# Side-chain changes in a minibinder against an Adhaeribacter nucleoside-triphosphatase

The target was a nucleoside-triphosphatase from Adhaeribacter.

Target sequence: MAKIFLITGPTQSRKTTRLTHWCSGRTDVGGLLSPIVFEKRCFQNIRTQEWQAMEADLDETEVQQVGRYTFSEKTFAWANKILLQASRLPELKWLVIDEIGPLELQGKGLNPALENIFADLPDHLNLILVIREKICESVLEIYDLKRYSVALFDYPES

Starting binder sequence: MSEEERELDEEFERIKEEVQEAAQGSKLPSEEFASRFLSIVFEYYKLRGQAKYNPGLSEEERRSFYEQRKALLEELRELLREVRRRKRRQ

A model of the two together, with the target as the first chain:
Amino acid sequence: MAKIFLITGPTQSRKTTRLTHWCSGRTDVGGLLSPIVFEKRCFQNIRTQEWQAMEADLDETEVQQVGRYTFSEKTFAWANKILLQASRLPELKWLVIDEIGPLELQGKGLNPALENIFADLPDHLNLILVIREKICESVLEIYDLKRYSVALFDYPES
Amino acid sequence: MSEEERELDEEFERIKEEVQEAAQGSKLPSEEFASRFLSIVFEYYKLRGQAKYNPGLSEEERRSFYEQRKALLEELRELLREVRRRKRRQ
Repeated sequence: MAKIFLITGPTQSRKTTRLTHWCSGRTDVGGLLSPIVFEKRCFQNIRTQEWQAMEADLDETEVQQVGRYTFSEKTFAWANKILLQASRLPELKWLVIDEIGPLELQGKGLNPALENIFADLPDHLNLILVIREKICESVLEIYDLKRYSVALFDYPES
Repeated sequence: MSEEERELDEEFERIKEEVQEAAQGSKLPSEEFASRFLSIVFEYYKLRGQAKYNPGLSEEERRSFYEQRKALLEELRELLREVRRRKRRQ
């Protein structure tokens, strides 16, 4: 049985929609989804359904510039906390991390949670990682994920 | 899955796409609309998932989940109308 399950490919909105559908109605899944809502990329907490937009509000000062985007440090701190807390819940079988992208390769974004989780991954927990196809190999290398059994996620019914 | 349930799910997906398309380029009060949108979508999928994966549901419970999904589709249609209405005022 694999430990790390990958969702990759070019169609972002279909990946999150299908994953949202698979997560719904399950009690053993935690972590983050990244829906696009009204042209805004968001993180959504699977367990509570609470959400926050990734881009900063106009009056927000704690921000991180990446290209033309201004990301909210507050939202990313919130997202990191959710991943860390979910990774330690003994009732969860699955932790979803949607999405790992270029920010994480730069040591930003969700990287603080990822480093912590991969440093001490619980035996009971399987990870579902949504990764942009073109950076997938780089992500596997940076976090040394091939030390685990890795497979593509096939949306199992159990 | 009954033909009725399949048709409902297909229509829900269609309206969901329409809401997002209608909102493109708008300056809606996005937190309010996004919260309603995400709540409707997640609750719909939760009811569908329970109907699919919970073998202990009675026929009455399955019917109730179907009727609740129909109500959520109508909420989504109302959201679509509201998005279009407010976009015209921009």

All structures and effects on binding described here were computed, and none was tested by experiment.

## 1. Candidate E13M + Y53F

In the starting design, the first template, E13 on helix 1 had no consistent target contact, while Y53 on helix 2 lay against target E157. E13M + Y53F was predicted to weaken binding. The complex could not be modeled reliably, leaving it unclear whether the lost charge or the lost hydroxyl mattered.

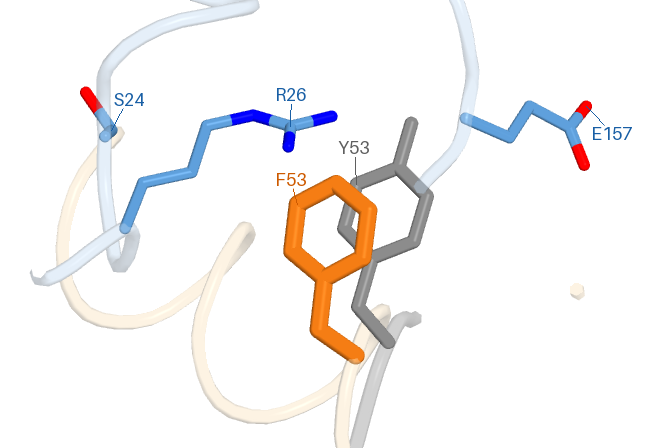
Binder change Y53F near target S24, R26 and E157, with the old side chain gray, the new one orange and target residues blue. Each close-up shows one of several predicted models, with close polar atoms joined by dashes; some don't hold up in repeat predictions, and the text doesn't count them.

## 2. Candidate L38F + R48P

On binder helix 2, L38 rested on target P35, V37 and W51, and R48 hydrogen-bonded to target H21. Predicted binding was reduced with L38F + R48P. No dependable binding arrangement emerged. Proline may have distorted the helix, or phenylalanine may have crowded a site suited to leucine.

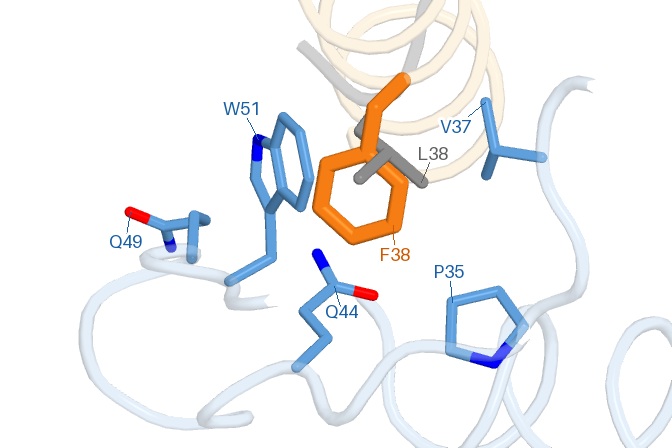
Binder change L38F with target P35, V37, Q44, Q49 and W51.

## 3. Candidate A23G + Y53R

A23G removed a helix 1 methyl group that touched target F38, and Y53R replaced the ring beside target E157. The pair was predicted to strengthen binding greatly and became the template.

G23 only grazed target F38. R53 hydrogen-bonded to the backbone of target S24 and lay along target R26, despite their shared positive charge, while binder K46 gained contact with target G25. Arginine's reach may have anchored this loop, and glycine may have let the helices settle differently, but the contributions were not separated.

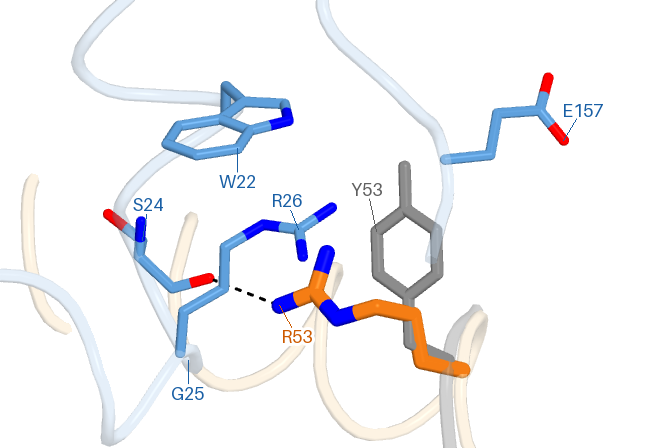
Binder change Y53R with target W22, S24, G25, R26 and E157.

## 4. Candidate G25Y + Y45K

The binder's loop residue G25 lightly touched target E39, and Y45 on helix 2 covered target T20 and H21. With G25Y + Y45K, predicted binding fell sharply. The binder's placement was uncertain. Lysine may have been a poor substitute for a flat ring against the target helix, although the bulkier loop could also have interfered.

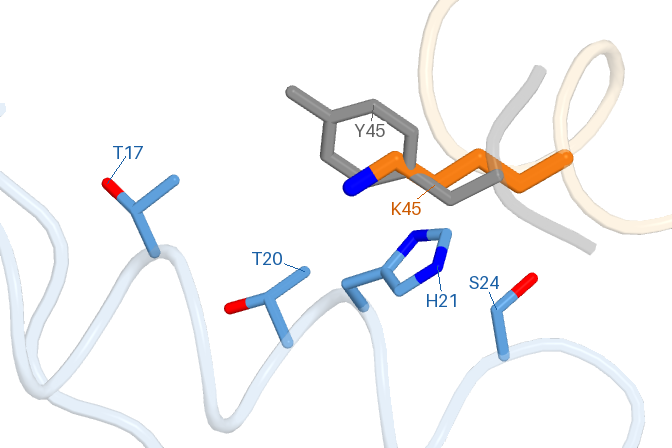
Binder change Y45K with target T17, T20, H21 and S24.

## 5. Candidate K46H + R53H

K46H + R53H altered the helix 2 residues facing the target's S24–R26 loop, where K46 touched S24 and G25, and R53 bonded to the S24 backbone. Predicted binding was greatly reduced. Both histidines merely brushed the target and the hydrogen bond disappeared, suggesting that the shorter side chains engaged this loop poorly.

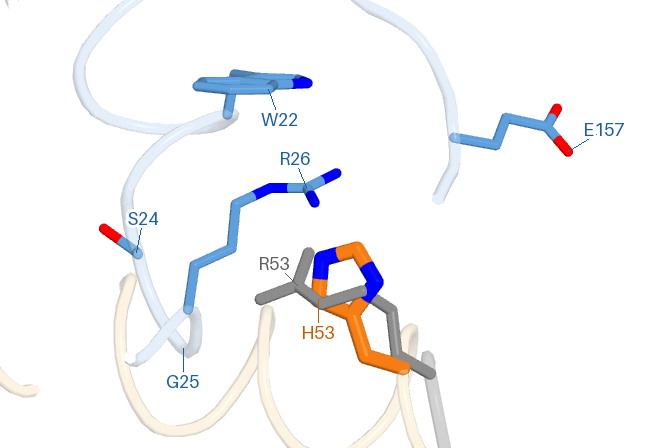
Binder change R53H with target W22, S24, G25, R26 and E157.

## 6. Candidate Q24H + R53K

Q24H replaced a binder loop residue lying against target E39, while R53K exchanged the arginine bonded to target S24 for another cation. This candidate was predicted to weaken binding. H24 still touched target E39, but K53 lost the hydrogen bond and packing while remaining near the positive target R26. Arginine's broad guanidinium group therefore seemed more useful than charge alone.

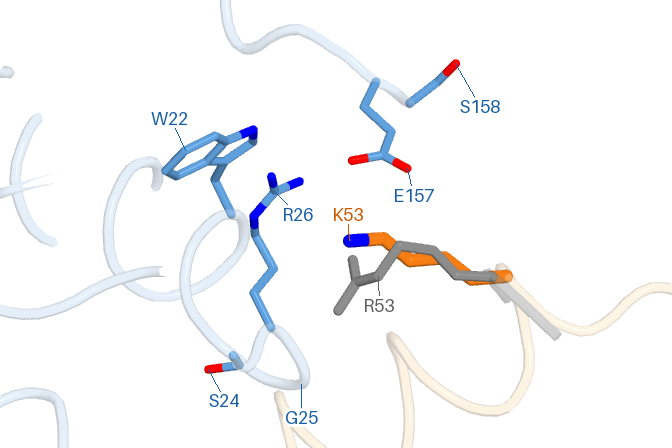
Binder change R53K with target W22, S24, G25, R26, E157 and S158.

## 7. Candidate S35Y + F42V

On binder helix 2, S35 hydrogen-bonded to target W51, and F42 contacted target T20, S24 and Q49. S35Y + F42V brought a large loss of predicted binding. Modeling gave no trustworthy complex. Tyrosine may have been too large beside the tryptophan, and valine too small to span the surface phenylalanine had covered.

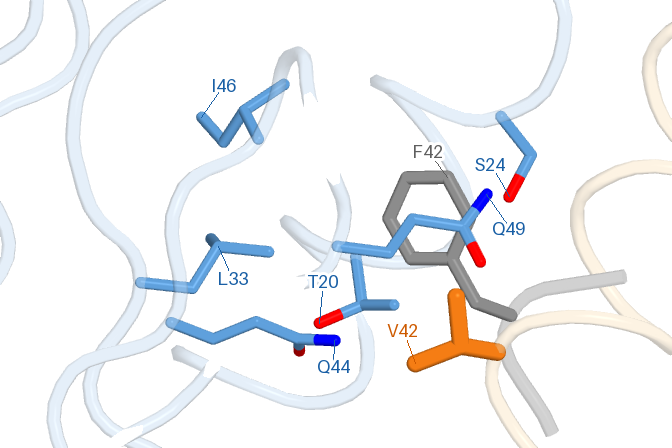
Binder change F42V with target T20, S24, L33, Q44, I46 and Q49.

## 8. Candidate Q20F + Y45V

Binder Q20, on helix 1, hydrogen-bonded to the backbone of target I36 and F38, while binder Y45 lay on target T20 and H21. Q20F + Y45V was predicted to weaken binding severely. The binding geometry was unresolved. Phenylalanine cannot reproduce glutamine's side-chain hydrogen bonds and valine offers less surface than tyrosine, so either could have been responsible.

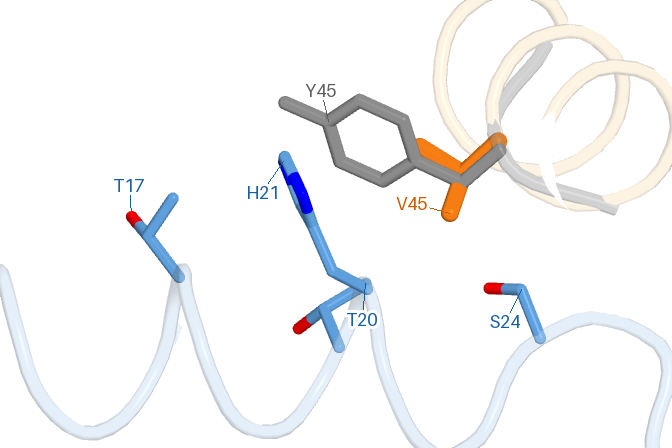
Binder change Y45V, with the variant superimposed on the template's pose, beside target T17, T20, H21 and S24.

## 9. Candidate K46H + R53E

K46H + R53E replaced the lysine touching target S24 and G25 and reversed the charge of the residue alongside target R26. Predicted binding dropped steeply. H46 hydrogen-bonded to the backbone of target G25, but E53 only skimmed target E157. Glutamate formed no salt bridge with target R26, and the new bond apparently could not replace the lost contacts.

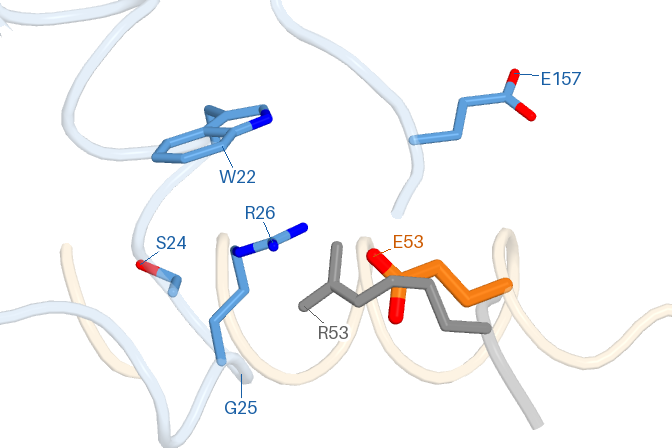
Binder change R53E with target W22, S24, G25, R26 and E157.

## 10. Candidate Q24K + G25S

In the binder loop, Q24 leaned on target E39 and G25 touched it faintly. Q24K + G25S left predicted binding essentially unchanged, and the template was retained. K24 kept the contact without forming a salt bridge, while S25 had no persistent partner. The loop appeared to tolerate these polar substitutions.

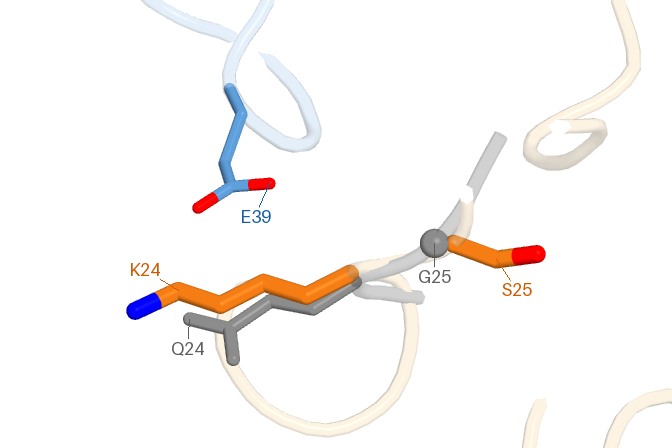
Binder changes Q24K + G25S with target E39.

## 11. Candidate G23A + K46R

G23A restored the original alanine where glycine had grazed target F38, and K46R enlarged the side chain on target S24 and G25. Together they were predicted to weaken binding substantially. Binder A23 and F37 both packed against target F38, whereas R46 scarcely met the target loop. The methyl may have shifted the fit, or arginine may have suited position 46 less well than lysine.

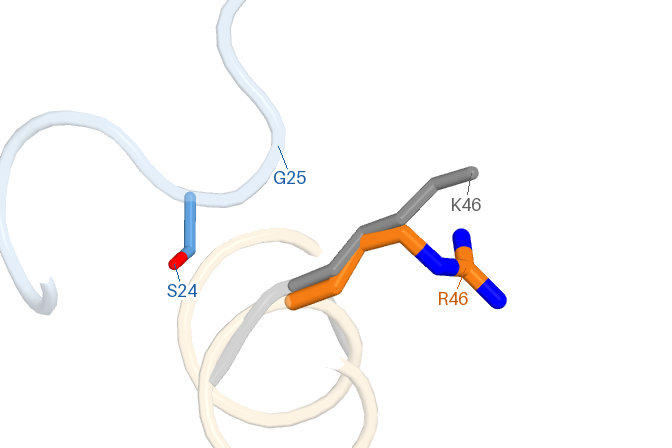
Binder change K46R with target S24 and G25.

## 12. Candidate Q24R + F33Y

Binder Q24 contacted target E39, and F33 on helix 2 lay against target F38. Predicted binding was about the same with Q24R + F33Y, so neither change was kept. R24 formed a salt bridge with target E39, and Y33 preserved the aromatic contact. The ion pair may have been too exposed to water to add much.

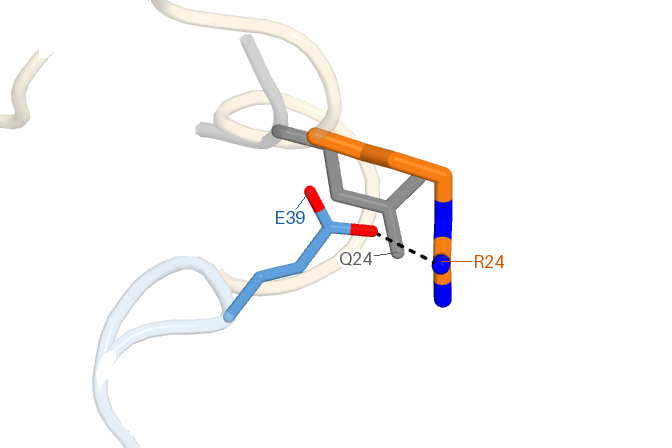
Binder change Q24R with target E39.

## 13. Candidate L38F + Y45S

L38F enlarged the binder residue on target P35, V37 and W51, while Y45S removed the ring over target T20 and H21. A large reduction in binding was predicted. The binder found no reliable position. Every replacement of L38 or Y45 had given such uncertainty, suggesting that both mattered, although none was tested alone.

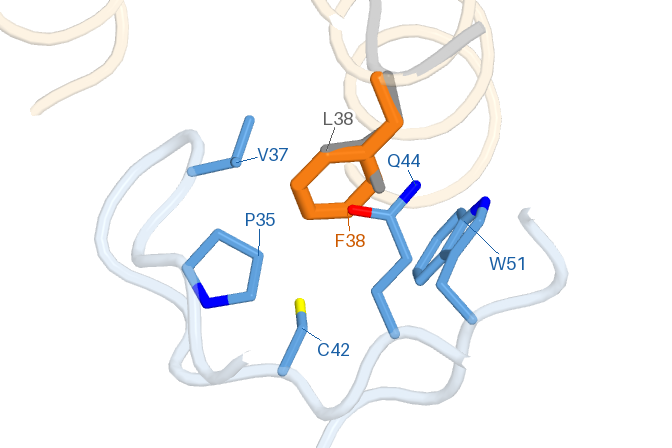
Binder change L38F with target P35, V37, C42, Q44 and W51.

## 14. Candidate E31K + K52E

E31K + K52E reversed charges near opposite ends of binder helix 2, where E31 touched target W51 and K52 had no regular partner. Predicted binding improved, and this candidate became the template.

K31 stayed against target W51 and added a salt bridge with target D57. E52 lightly touched target H21, which lost its hydrogen bond from binder R48. Replacing an acid with a base near the aspartate was a plausible source of the gain, though K52E may have contributed.

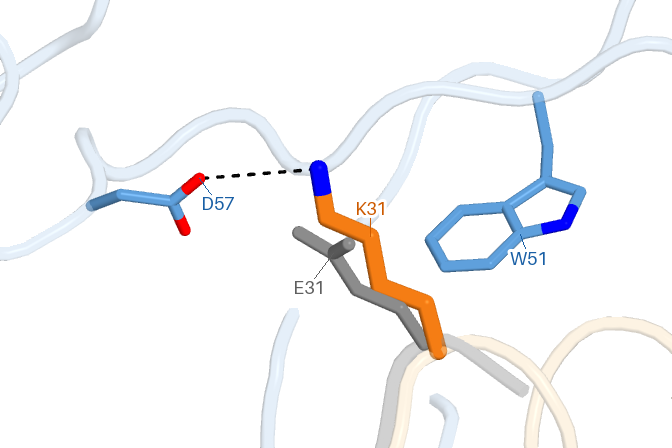
Binder change E31K with target W51 and D57.

## 15. Candidate P29W + K46Y

The binder's loop residue P29 had no lasting target contact, while K46 lay on target S24 and G25. P29W + K46Y was predicted to weaken binding.

W29 reached target V37, K40 and W51, and Y46 touched only target G25. Binder V83 met target F38, and binder R48 regained its bond to target H21. However, binder S35 lost its bond to target W51, and binder F42 left target S24. The added bulk seemed to displace useful contacts.

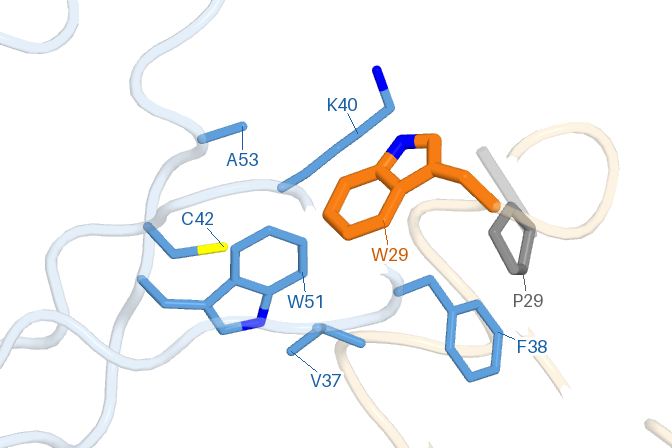
Binder change P29W with target V37, F38, K40, C42, W51 and A53.

## 16. Candidate A34F + R53Y

A34F enlarged a helix 2 residue on target V37 and W51, and R53Y returned tyrosine to the position bonded to target S24. Predicted binding was much reduced.

F34 contacted target F38, K40 and W51, while Y53 moved to target H21, W22 and E157. Packing increased elsewhere, but binder Q20 and G25 lost hydrogen bonds to target I36 and E39, respectively, and binder K31 left target W51. The rings probably shifted the binder away from its polar anchors.

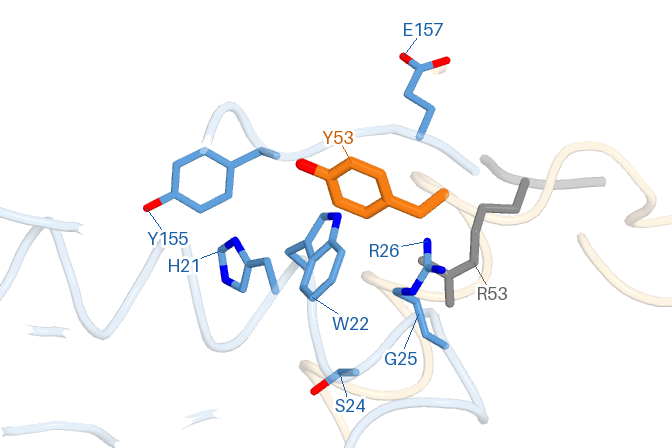
Binder change R53Y with target H21, W22, S24, G25, R26, Y155 and E157.

## 17. Candidate Q24K + A34I

Binder Q24 lay against target E39, and binder A34 against target V37 and W51. Q24K + A34I was predicted to strengthen binding and was carried forward as the template.

K24 maintained the contact with target E39. I34 kept alanine's partners and extended to target F38 and K40, apparently filling this largely hydrophobic patch without the disruption seen in the phenylalanine candidate. Isoleucine was the likelier contributor, since Q24K had appeared in a neutral pair, but it was not isolated.

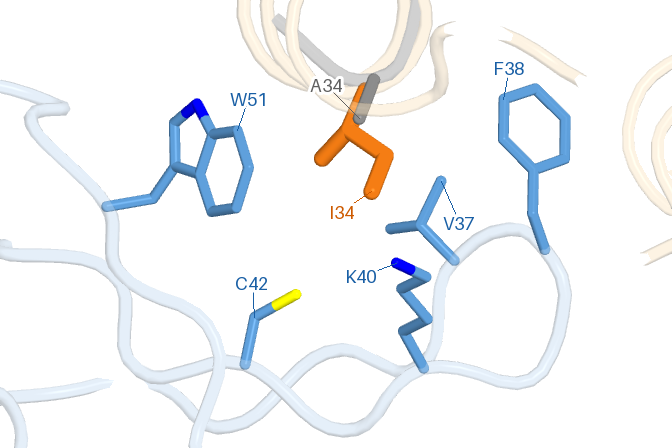
Binder change A34I with target V37, F38, K40, C42 and W51.

## 18. Candidate K24R + F42H

K24R altered the binder residue beside target E39, and F42H the ring on target T20, S24 and Q49. Predicted binding showed little change, and the template stood. R24 formed a salt bridge with target E39. H42 hydrogen-bonded to target S24 and kept Q49 but lost T20, while binder Y45 left target T17. Polar gains may have offset the lost packing.

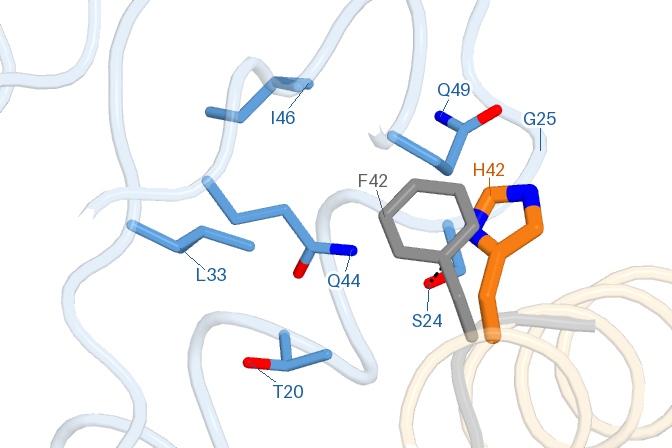
Binder change F42H with target T20, S24, G25, L33, Q44, I46 and Q49.

## The final design and the target's preferences

The best design was candidate 17, carrying A23G + Q24K + E31K + A34I + K52E + Y53R. Its interface was modeled with confidence, and its predicted binding was far stronger than that of the starting design.

Final binder sequence: MSEEERELDEEFERIKEEVQEAGKGSKLPSKEFISRFLSIVFEYYKLRGQAERNPGLSEEERRSFYEQRKALLEELRELLREVRRRKRRQ

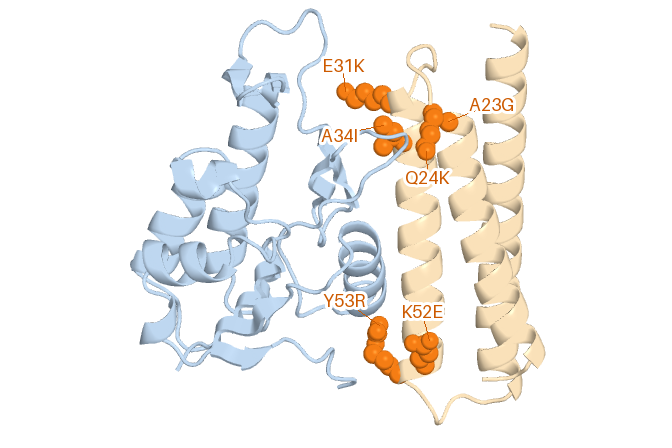
The whole final complex, with the target pale blue, the binder pale orange and side chains differing from the start shown as orange spheres.

Because changes were made in pairs, preferences at individual positions remained inferences. Around target P35, V37, F38 and W51, the predictions favored medium-sized aliphatic residues at binder positions 34 and 38, supported by V19, F33 and F37. Binder Q20 supplied hydrogen bonds to the target backbone, and the small S35 bonded to target W51. Glycine was favored at binder position 23 and lysine at 31, although the salt bridge to target D57 was not evident in the final model.

Along the target's T17–R26 helix and loop, the predictions favored rings at binder positions 42 (phenylalanine or histidine) and 45 (tyrosine), lysine at 46 and arginine at 53, where it could reach the backbone of target S24. Binder R48 and E52 met target H21, the latter through a hydrogen bond in the final model. Binder position 24 accepted glutamine, lysine or arginine, with no clear benefit from a salt bridge to target E39.

The predictions disfavored candidates that introduced large aromatics at binder positions 20, 25, 29, 34, 35 or 38, put proline in helix 2, removed the rings at 42 or 45, or replaced K46 or R53. Added packing tended to accompany better predicted binding only when the main polar anchors stayed in place.